The target is a phosphatidylinositol kinase from a Verrucomicrobiales bacterium, possibly a single domain of it.

Target sequence: MRSGIVRVRGIRAGRIEETPEGFRFRYDADYLARERAVAVSLTLPLRSEPFESPHLFAFFEGLLSEGSLRSMQSRQYKIDEDDSFGFLIRTTSADVIGNVTVEPEEEGA

Starting antibody Fv, with heavy and light chains each numbered sequentially: VH: EVQLVQSGAEVKKPGASVKVSCKASGYTSTRALVSWVRQAPGQRLEWMGYILVKYNLIKYNEKFTGRVTITRDTSASTAYMELSSLRSEDTAVYYCARPGTRDDPYGHRAFKYWGQGTLVTVSS VL: DIQMTQSPSSLSASVGDRVTITCRASQDIYKELNWYQQKPGKAPKLLLYYASYLQSGVPSRFSGSGSGTDYTLTISSLQPEDFATYFCQQSYNEERTFGGGTKVEIK

This is the structural model for those sequences.
Amino acid sequence: MRSGIVRVRGIRAGRIEETPEGFRFRYDADYLARERAVAVSLTLPLRSEPFESPHLFAFFEGLLSEGSLRSMQSRQYKIDEDDSFGFLIRTTSADVIGNVTVEPEEEGA
Amino acid sequence: EVQLVQSGAEVKKPGASVKVSCKASGYTSTRALVSWVRQAPGQRLEWMGYILVKYNLIKYNEKFTGRVTITRDTSASTAYMELSSLRSEDTAVYYCARPGTRDDPYGHRAFKYWGQGTLVTVSS
Amino acid sequence: DIQMTQSPSSLSASVGDRVTITCRASQDIYKELNWYQQKPGKAPKLLLYYASYLQSGVPSRFSGSGSGTDYTLTISSLQPEDFATYFCQQSYNEERTFGGGTKVEIK
């Protein structure tokens, strides 16, 4: 299953991953320990328990391109246009509005 | 500038337990993640686990499952590591360590602050 | 569990020599690698983090590089106070793992 590292203002905050049931987001313990940690969004508040959803979380979906730009990215990166998670990990690694980025991660052992 | 001060050296017999303390001073207004690491003579450092009390989050190295208990007394800014059923191979220096928590986006996962170490000697 | 392999296990060098120590991870750790110095009877001291970032107060003769699975620590001009053991540590996973160490002895 695919996963991505989520950064807030350049700081590694947690992991977003595909699951058989949908998607999971979890904050890293090291991030939660930071004195001035900032939540990824109002709907993903700081907590130690994972967030689970059958659909990609609205905040992350909101980072993605739409229309002709999405079609161009689909061709450029060879991503199916309805593969929102693929776009997330391949097209949001640079700074975006809101200072949240996602970088692809290979599945570990 | 956090300073971590640990309890003194201990000599124990096999089968006993030891409880090492780690008190933070200086900048102590935050509930930091506290990790425990040990080093047997001439050996590599070995991570034992951590505690983050604010989120009720404790994790142990599986190697020590059932023998290590990590706790924290937030009123005294003190963390504890207790190791039970001691064996001679548990002879080591035990360290508490914590990452930096401010303004360091690339270093917050490295152990910036270390206690002075507590020698635990297990001998029959 | 991410295994860290460090080499050499020991070396002897003269003051002024260039020293290179290597560390290899069993998988990609995305530069989440830290270096520590430990002198006899003392706690480890953080030297470098995120492969190449120099911790405050550490002399500029220390430098680090690497990506993926292969990382190096370099001391450009060895000084008498650099007699110590050096450890790498991956911090990619919560379960930190350390290299076996490199003991640097000064002739």
């Amino acid at each position: 299953m695919r996963s991505g590292i989520v950064r807030v203002r350049g700081i590694r905050a947690g992991r977003i991953e595909e699951t058989p049931e949908g998607f999971r987001f979890r904050y890293d313990a090291d991030y939660l320990a930071r004195e001035r940690a900032v939540a990824v969004s109002l709907t993903l508040p700081l907590r130690s328990e994972p967030f689970e959803s059958p659909h990609l979380f609205a905040f992350f979906e909101g980072l993605l391109s739409e229309g002709s730009l999405r079609s161009m990215q689909s061709r450029q990166y060879k991503i199916d246009e309805d593969d929102s998670f693929g776009f997330l990990i391949r097209t949001t690694s640079a700074d975006v509005i809101g200072n949240v980025t996602v970088e692809p991660e290979e599945e570990g052992a | 500038e956090v300073q971590l001060v640990q309890s003194g050296a201990e000599v124990k017999k096999p089968g006993a337990s030891v409880k090492v303390s780690c008190k933070a001073s200086g900048y102590t207004s935050t509930r930091a993640l506290v990790s425990w690491v040990r080093q047997a003579p001439g050996q590599r450092l070995e991570w034992m686990g951590y505690i983050l009390v604010k989120y009720n989050l404790i994790k142990y190295n599986e190697k020590f499952t059932g023998r290590v208990t990590i706790t924290r007394d937030t009123s005294a800014s003190t963390a504890y590591m207790e190791l039970s059923s001691l064996r001679s191979e548990d002879t080591a220096v035990y360290y508490c360590a914590r990452p930096g928590t401010r303004d360091d986006p690339y270093g917050h996962r490295a152990f910036k602050y270390w206690g002075q170490g507590t020698l635990v000697t297990v001998s029959s | 569990d991410i295994q860290m392999t460090q080499s050499p296990s020991s070396l002897s060098a003269s003051v002024g020599d260039r020293v290179t120590i290597t560390c290899r991870a069993s998988q990609d750790i995305y530069k989440e690698l830290n270096w520590y110095q430990q002198k006899p009877g003392k706690a480890p001291k953080l030297l470098l983090y995120y492969a190449s970032y120099l911790q405050s107060g550490v002399p500029s003769r220390f430098s680090g590089s690497g990506s993926g699975t292969d990382y190096t620590l370099t001391i450009s001009s060895l000084q008498p106070e650099d007699f110590a053991t050096y450890f790498c540590q991956q911090s990619y996973n919560e379960e930190r793992t350390f290299g076996g160490g490199t003991k640097v002895e000064i002739k």

All structures and binding effects described here are computed predictions, and however plausible, none has been measured.

The mutant heavy T101K + light E32F + light Y92D appears, in the model, to impair binding severely. In the starting design, which remains the parent, light Glu32 forms a salt bridge with target Arg12, and light Tyr92 packs against target Arg12 and Glu105. Phenylalanine cannot keep that bridge, and aspartate may be repelled by target Glu105. Heavy Thr101 only grazes the target. The mutant has no reliable modelled pose, so these explanations are inferences.

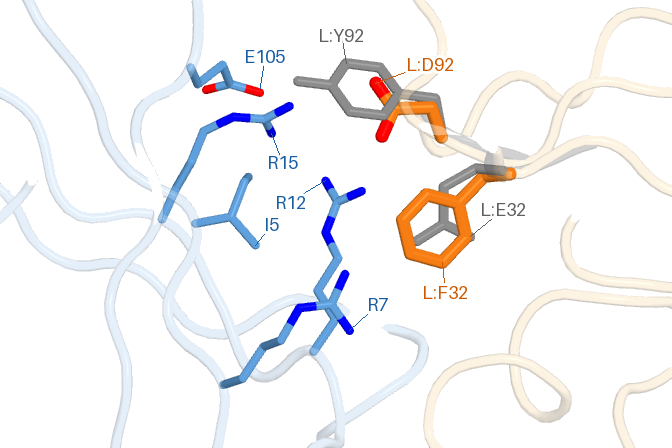
Light Y92D and E32F overlaid on the parent's pose near target Arg12 and Glu105, with old side chains gray, new ones orange and target residues blue. Throughout, dashed lines are the polar contacts of just the one model drawn; a bond that most other predictions lack is treated as absent in the text.

Relative to the parent, heavy T101K + D103Y + D104V + R109V is predicted to strongly disfavor complex formation. The edits remove the salt bridges from heavy Asp103 to target Arg36 and from heavy Arg109 to target Asp28 and Asp30. Stripping these charges from CDR-H3 plausibly explains why no dependable pose emerges, although no single edit can be blamed.

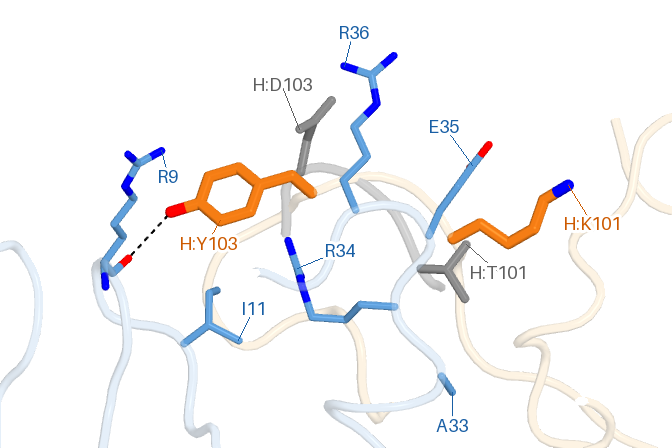
Heavy D103Y and T101K with target Ala33, Arg34, Glu35 and Arg36.

Under heavy Y27R + heavy D104N + light Y92L, predicted binding is essentially unaffected, and the parent is kept. Both heavy positions are peripheral before and after. Light Leu92 gives up the tyrosine's packing and its hydrogen bond to target Glu105, but its backbone still bonds to target Arg12 and now also to Arg15. Light Asn93 gains a bond to target Arg15 and light Tyr30 packs on target Glu105, which may compensate.

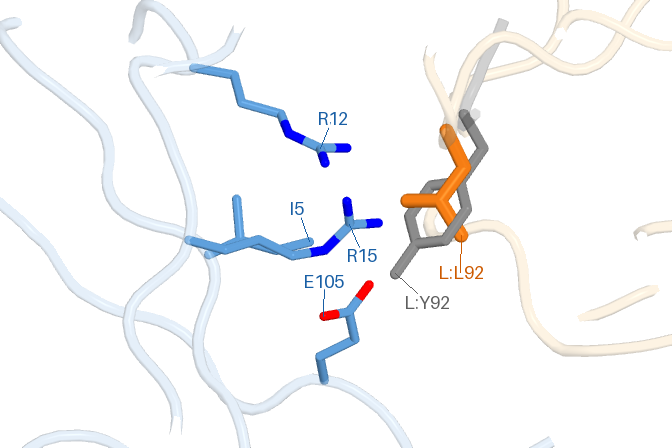
Light Y92L with target Ile5, Arg12, Arg15 and Glu105.

If the parent is edited by heavy Y27K + heavy H108W + light Y92D, it is expected to bind far less strongly. Heavy His108 lies against target Asp30 and Arg34, where tryptophan may be too bulky, while heavy Tyr27 makes little contact. Aspartate at light 92 again accompanies a complex that cannot be modelled with confidence, though its own contribution is not isolated.

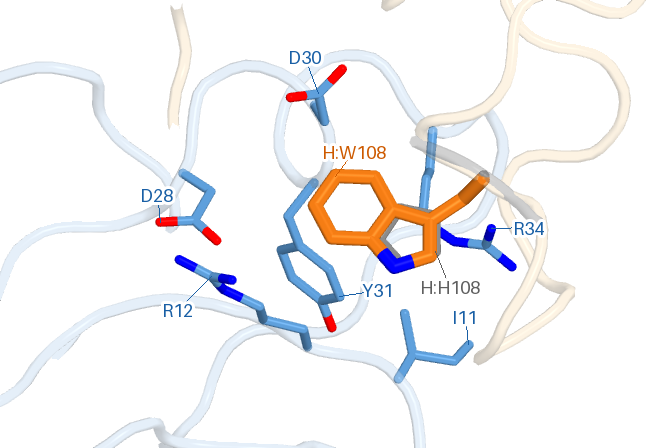
Heavy H108W overlaid on the parent's pose near target Arg12, Asp30 and Arg34.

As far as predicted binding goes, heavy Y55F is beneficial, and this mutant becomes the parent. The CDR-H2 tyrosine packs on target Leu32 and Arg47 and makes a backbone hydrogen bond to target Ser48. Phenylalanine keeps the packing and rests against Ser48 in place of that bond. The hydroxyl thus seems dispensable, and a less polar side chain may better suit the surface around target Leu32.

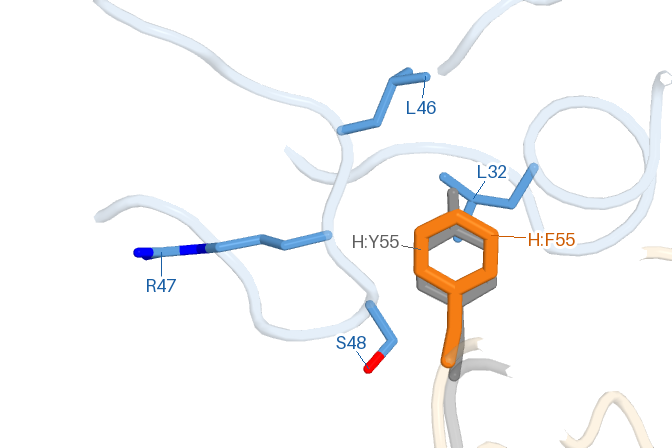
Heavy Y55F with target Leu32, Leu46, Arg47 and Ser48.

Heavy R109H appears to impair modelled binding and is not retained. Histidine still packs on target Arg12 and Asp30 but, being shorter and mostly neutral, loses the salt bridges to target Asp28 and Asp30. Light Glu94 also loses its bond to the backbone of target Ala29. New links from heavy Thr101 to target Glu35 and from light Glu32 to target Arg7 do not make up the difference. This single edit suggests that pairing with the aspartates outweighs the cost of placing an arginine near target Arg12.

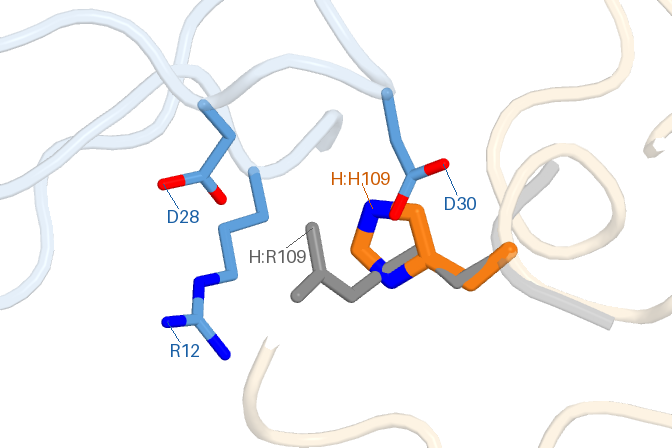
Heavy R109H with target Arg12, Asp28 and Asp30.

Relative to the parent, heavy Y106E + heavy R109Q + light Y30V + light E94Y seems to strongly disfavor the predicted complex, leaving no credible pose. Glutamine cannot supply the charge of heavy Arg109. The light edits replace side chains that hydrogen-bond to the target backbone, Tyr30 at target Glu106 and Glu94 at target Ala29, whereas heavy Tyr106 only brushes target Arg7. Several losses probably add together.

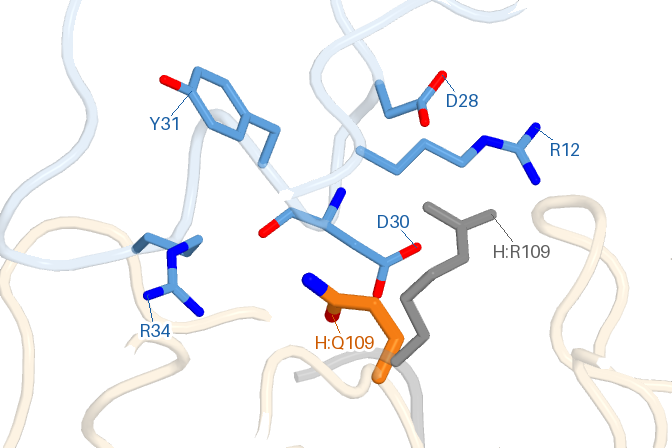
Heavy R109Q overlaid on the parent's pose near target Arg12, Asp28 and Asp30.

Under heavy D104G + heavy R109K + light Y92N, computed binding is much worse. Heavy Lys109 keeps a positive charge near target Arg12 yet forms no salt bridge to target Asp28 or Asp30, so charge alone seems insufficient without arginine's reach and broad guanidinium group. Light Asn92 hydrogen-bonds to target Arg12 but loses the tyrosine's packing and its hold on target Glu105. Heavy 104 stays marginal, and heavy Leu33 slips off target Ala33.

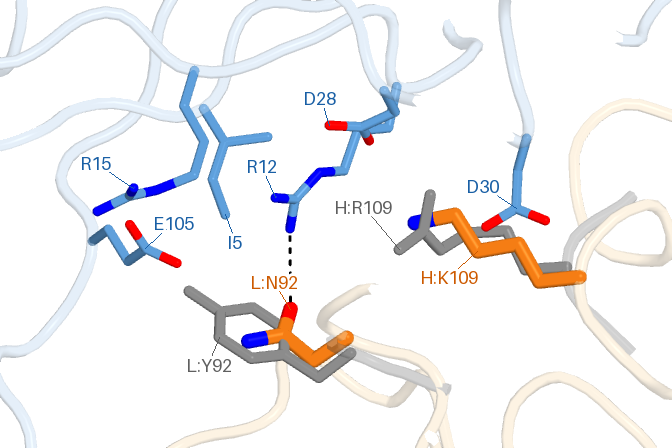
Heavy R109K and light Y92N with target Arg12, Asp28, Asp30 and Glu105.

If edited by heavy L57D + I58Q + R102Y + D104S, the parent is predicted to bind about as strongly, and it is left unchanged. Heavy Asp57 packs on target Ser48 as leucine does, and heavy 58 has no stable contact in either form. Heavy 102 bonds to target Arg34 through its backbone, which tyrosine preserves, and heavy 104 only skims that residue. These side chains appear to tolerate substitution.

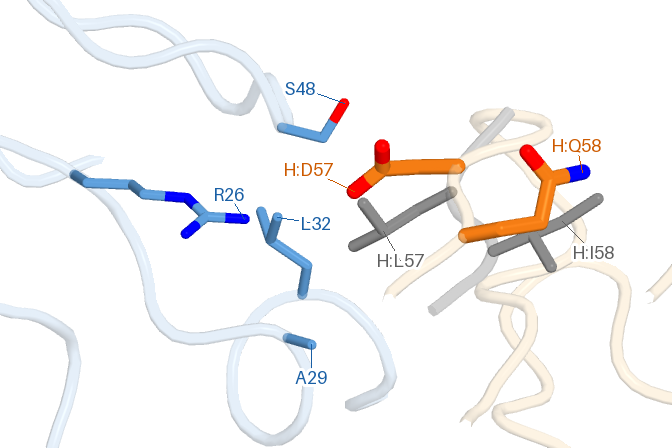
Heavy L57D and I58Q with target Arg26, Ala29, Leu32 and Ser48.

For predicted binding, heavy F55Y + P105Y + H108N + R109K is highly detrimental. Heavy Tyr55 and Tyr105 keep their predecessors' packing, although the former reverses a favorable edit. Heavy Asn108 bonds to target Arg34 but leaves target Asp30, and heavy Lys109 again fails to bridge to the aspartates. Light Tyr92 loosens its grip on target Arg12 and Glu105, and light Glu94 comes close to the like-charged target Asp28. Weaker engagement of this acidic patch is a likely contributor.

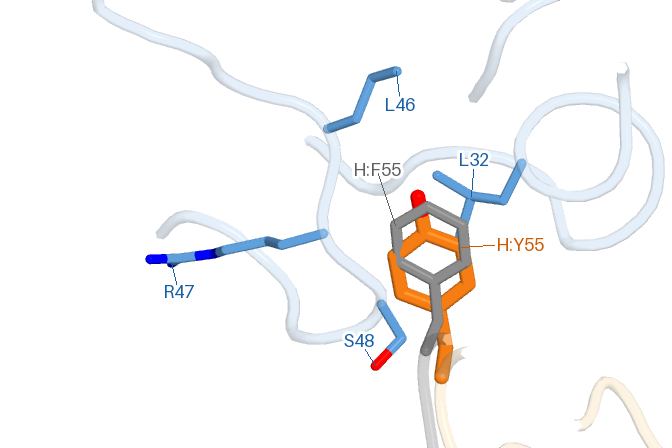
Heavy F55Y with target Leu32, Leu46, Arg47 and Ser48.

Heavy L33V + Y50V + P105N appears to impair predicted binding severely. In the parent, heavy Leu33 and Tyr50 cover the target helix at Ala29, with Leu33 also reaching Asp30 and Ala33, and heavy Pro105 packs on target Ile11. Valines may be too short to meet the small alanines, and asparagine sacrifices proline's rigidity. No trustworthy pose is available to test either idea.

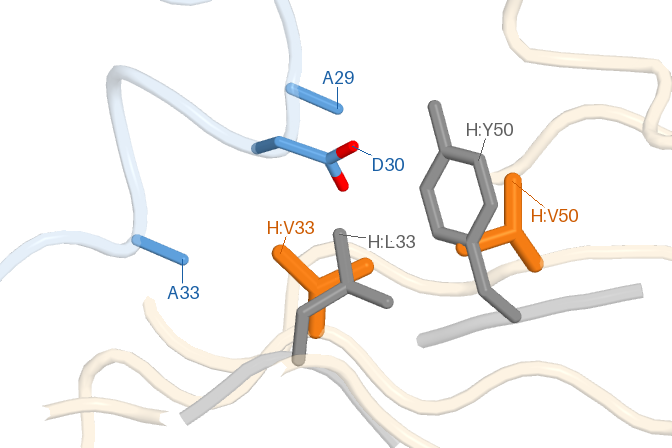
Heavy L33V and Y50V with target Ala29, Asp30 and Ala33.

Relative to the parent, heavy L57F + heavy D104R + light Y92I + light R96I is computed to strongly disfavor complex formation, and its pose is unresolved. Light Ile96 cannot keep the arginine's salt bridge to target Asp30, and light Ile92 cannot keep the tyrosine's bond to target Glu105. Heavy Arg104 would add positive charge beside target Arg34, and heavy Phe57 would add bulk at target Ser48. Their separate effects are unknown.

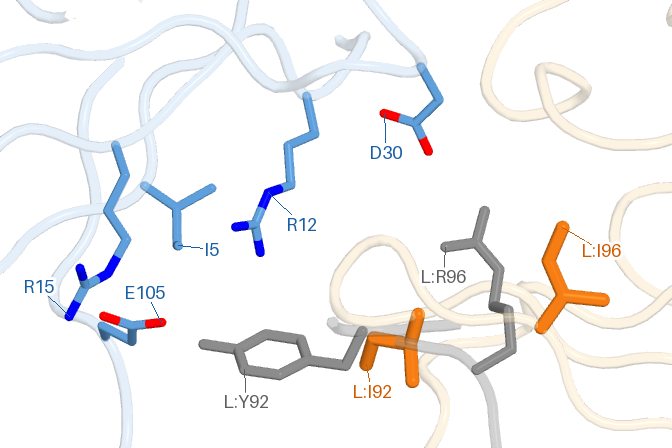
Light Y92I and R96I with target Arg12, Asp30 and Glu105.

Under heavy R31D + heavy L57D + light Y92H, predicted binding is better, and all three edits pass into the new parent. Light His92 keeps the backbone bond to target Arg12, packs on target Ile5 and Glu105, and hydrogen-bonds to target Arg12, Arg15 and Glu105. A ring that both donates and accepts hydrogen bonds plausibly suits this mixed-charge surface. Heavy Asp57 and light Glu94 form salt bridges with target Arg26, despite heavy Lys59 lying nearby, and light Asn93 bonds to target Arg15.

Against these gains, heavy Asp31 gives up the arginine's contacts with target Leu32, Ala33 and Glu35 for only a light touch, heavy Tyr27 loses a bond to target Glu35, and heavy Leu33 leaves target Ala33. L57D has already appeared in a neutral mutant, which makes His92 an attractive but unproven source of the improvement.

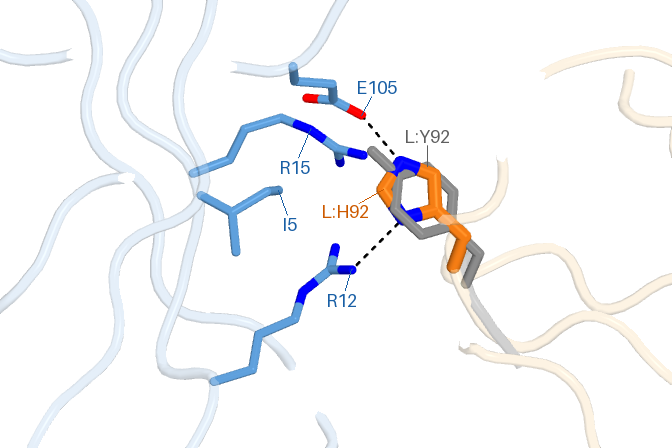
Light Y92H with target Ile5, Arg12, Arg15 and Glu105.

If the parent is edited by heavy F55L + heavy P105R + light D28V + light Y30L, it is expected to bind more strongly, and this mutant becomes the parent. Heavy Arg105 extends the packing on target Ile11 to Gly10, light Tyr50 bonds to target Arg7, and heavy Tyr27 regains target Glu35. Light Val28 just reaches target Glu105, and removing the aspartate may ease repulsion from the target's acidic tail. However, light Leu30 keeps only the packing on target Glu105, losing the bond to Glu106. Heavy Leu55 surrenders most of the phenylalanine's packing, and heavy Leu52 leaves target Ala29. The contacts only partly explain the net gain.

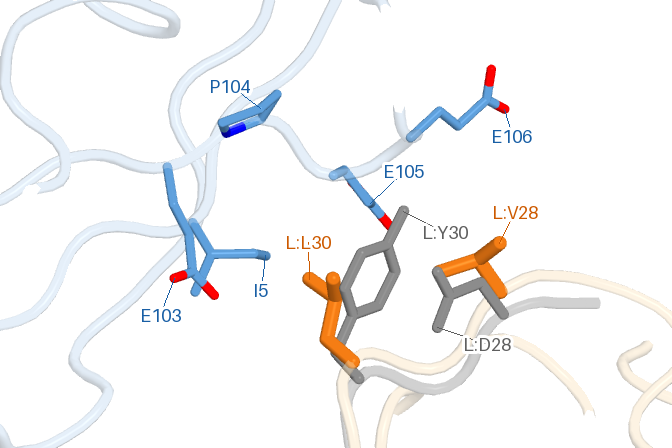
Light Y30L and D28V with target Glu103, Pro104, Glu105 and Glu106.

As far as modelled binding goes, heavy D31P + Y50D + L52F + D103E is very detrimental, with no convincing pose. Heavy Asp50 replaces the ring on target Ala29 with a negative charge near target Asp28 and Asp30, and heavy Phe52 may crowd target Leu32 and Ala33. Proline could distort CDR-H1, while the longer heavy Glu103 could disturb the salt bridge to target Arg34. Disrupted packing on the helix is a reasonable inference.

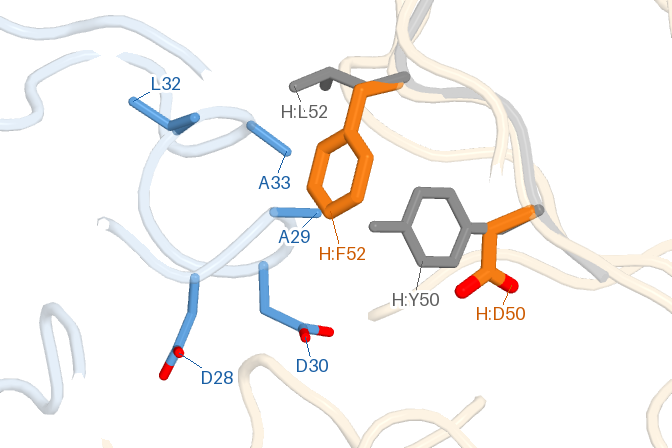
Heavy L52F and Y50D overlaid on the parent's pose near target Asp28, Ala29, Asp30, Leu32 and Ala33.

The best design carries heavy R31D + Y55L + L57D + P105R and light D28V + Y30L + Y92H. It has a confidently modelled interface and is predicted to bind far better than the starting design.

Final sequence: VH: EVQLVQSGAEVKKPGASVKVSCKASGYTSTDALVSWVRQAPGQRLEWMGYILVKLNDIKYNEKFTGRVTITRDTSASTAYMELSSLRSEDTAVYYCARPGTRDDRYGHRAFKYWGQGTLVTVSS VL: DIQMTQSPSSLSASVGDRVTITCRASQVILKELNWYQQKPGKAPKLLLYYASYLQSGVPSRFSGSGSGTDYTLTISSLQPEDFATYFCQQSHNEERTFGGGTKVEIK

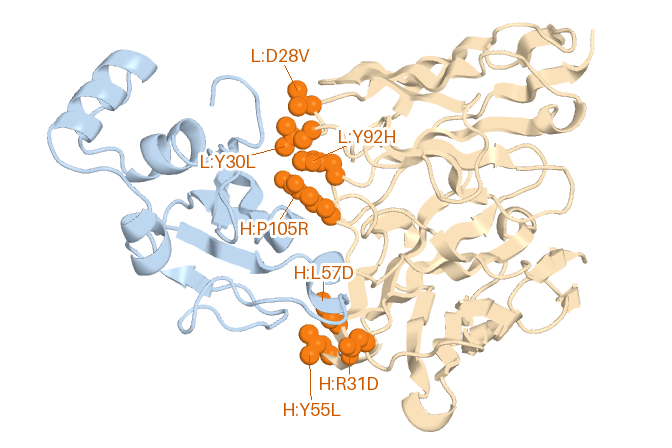
The final complex, with the target pale blue, the binder pale orange and side chains that differ from the start as orange spheres.

The predictions favor a binder that meets target Asp28 and Asp30 with arginine. Heavy Arg109 is the best-supported requirement, since every mutant replacing it fares worse, even with lysine, and light Arg96 and heavy His108 also engage target Asp30. Beside them, heavy Leu33, Tyr50 and Leu52 cover the target helix at Ala29, Leu32 and Ala33, while heavy Asp103 and the neighboring backbone hold target Arg34. At the edges, the models favor histidine at light 92 among target Arg12, Arg15 and Glu105, a nonpolar residue at heavy 55, packing on target Ile11 from heavy 105, and a carboxylate such as light Glu94 near target Arg26. Heavy 58, 102 and 104 appear more permissive. The predictions argue against removing the arginines and, on evidence from combined edits only, against resizing or charging the side chains that cover the helix or placing aspartate at light 92.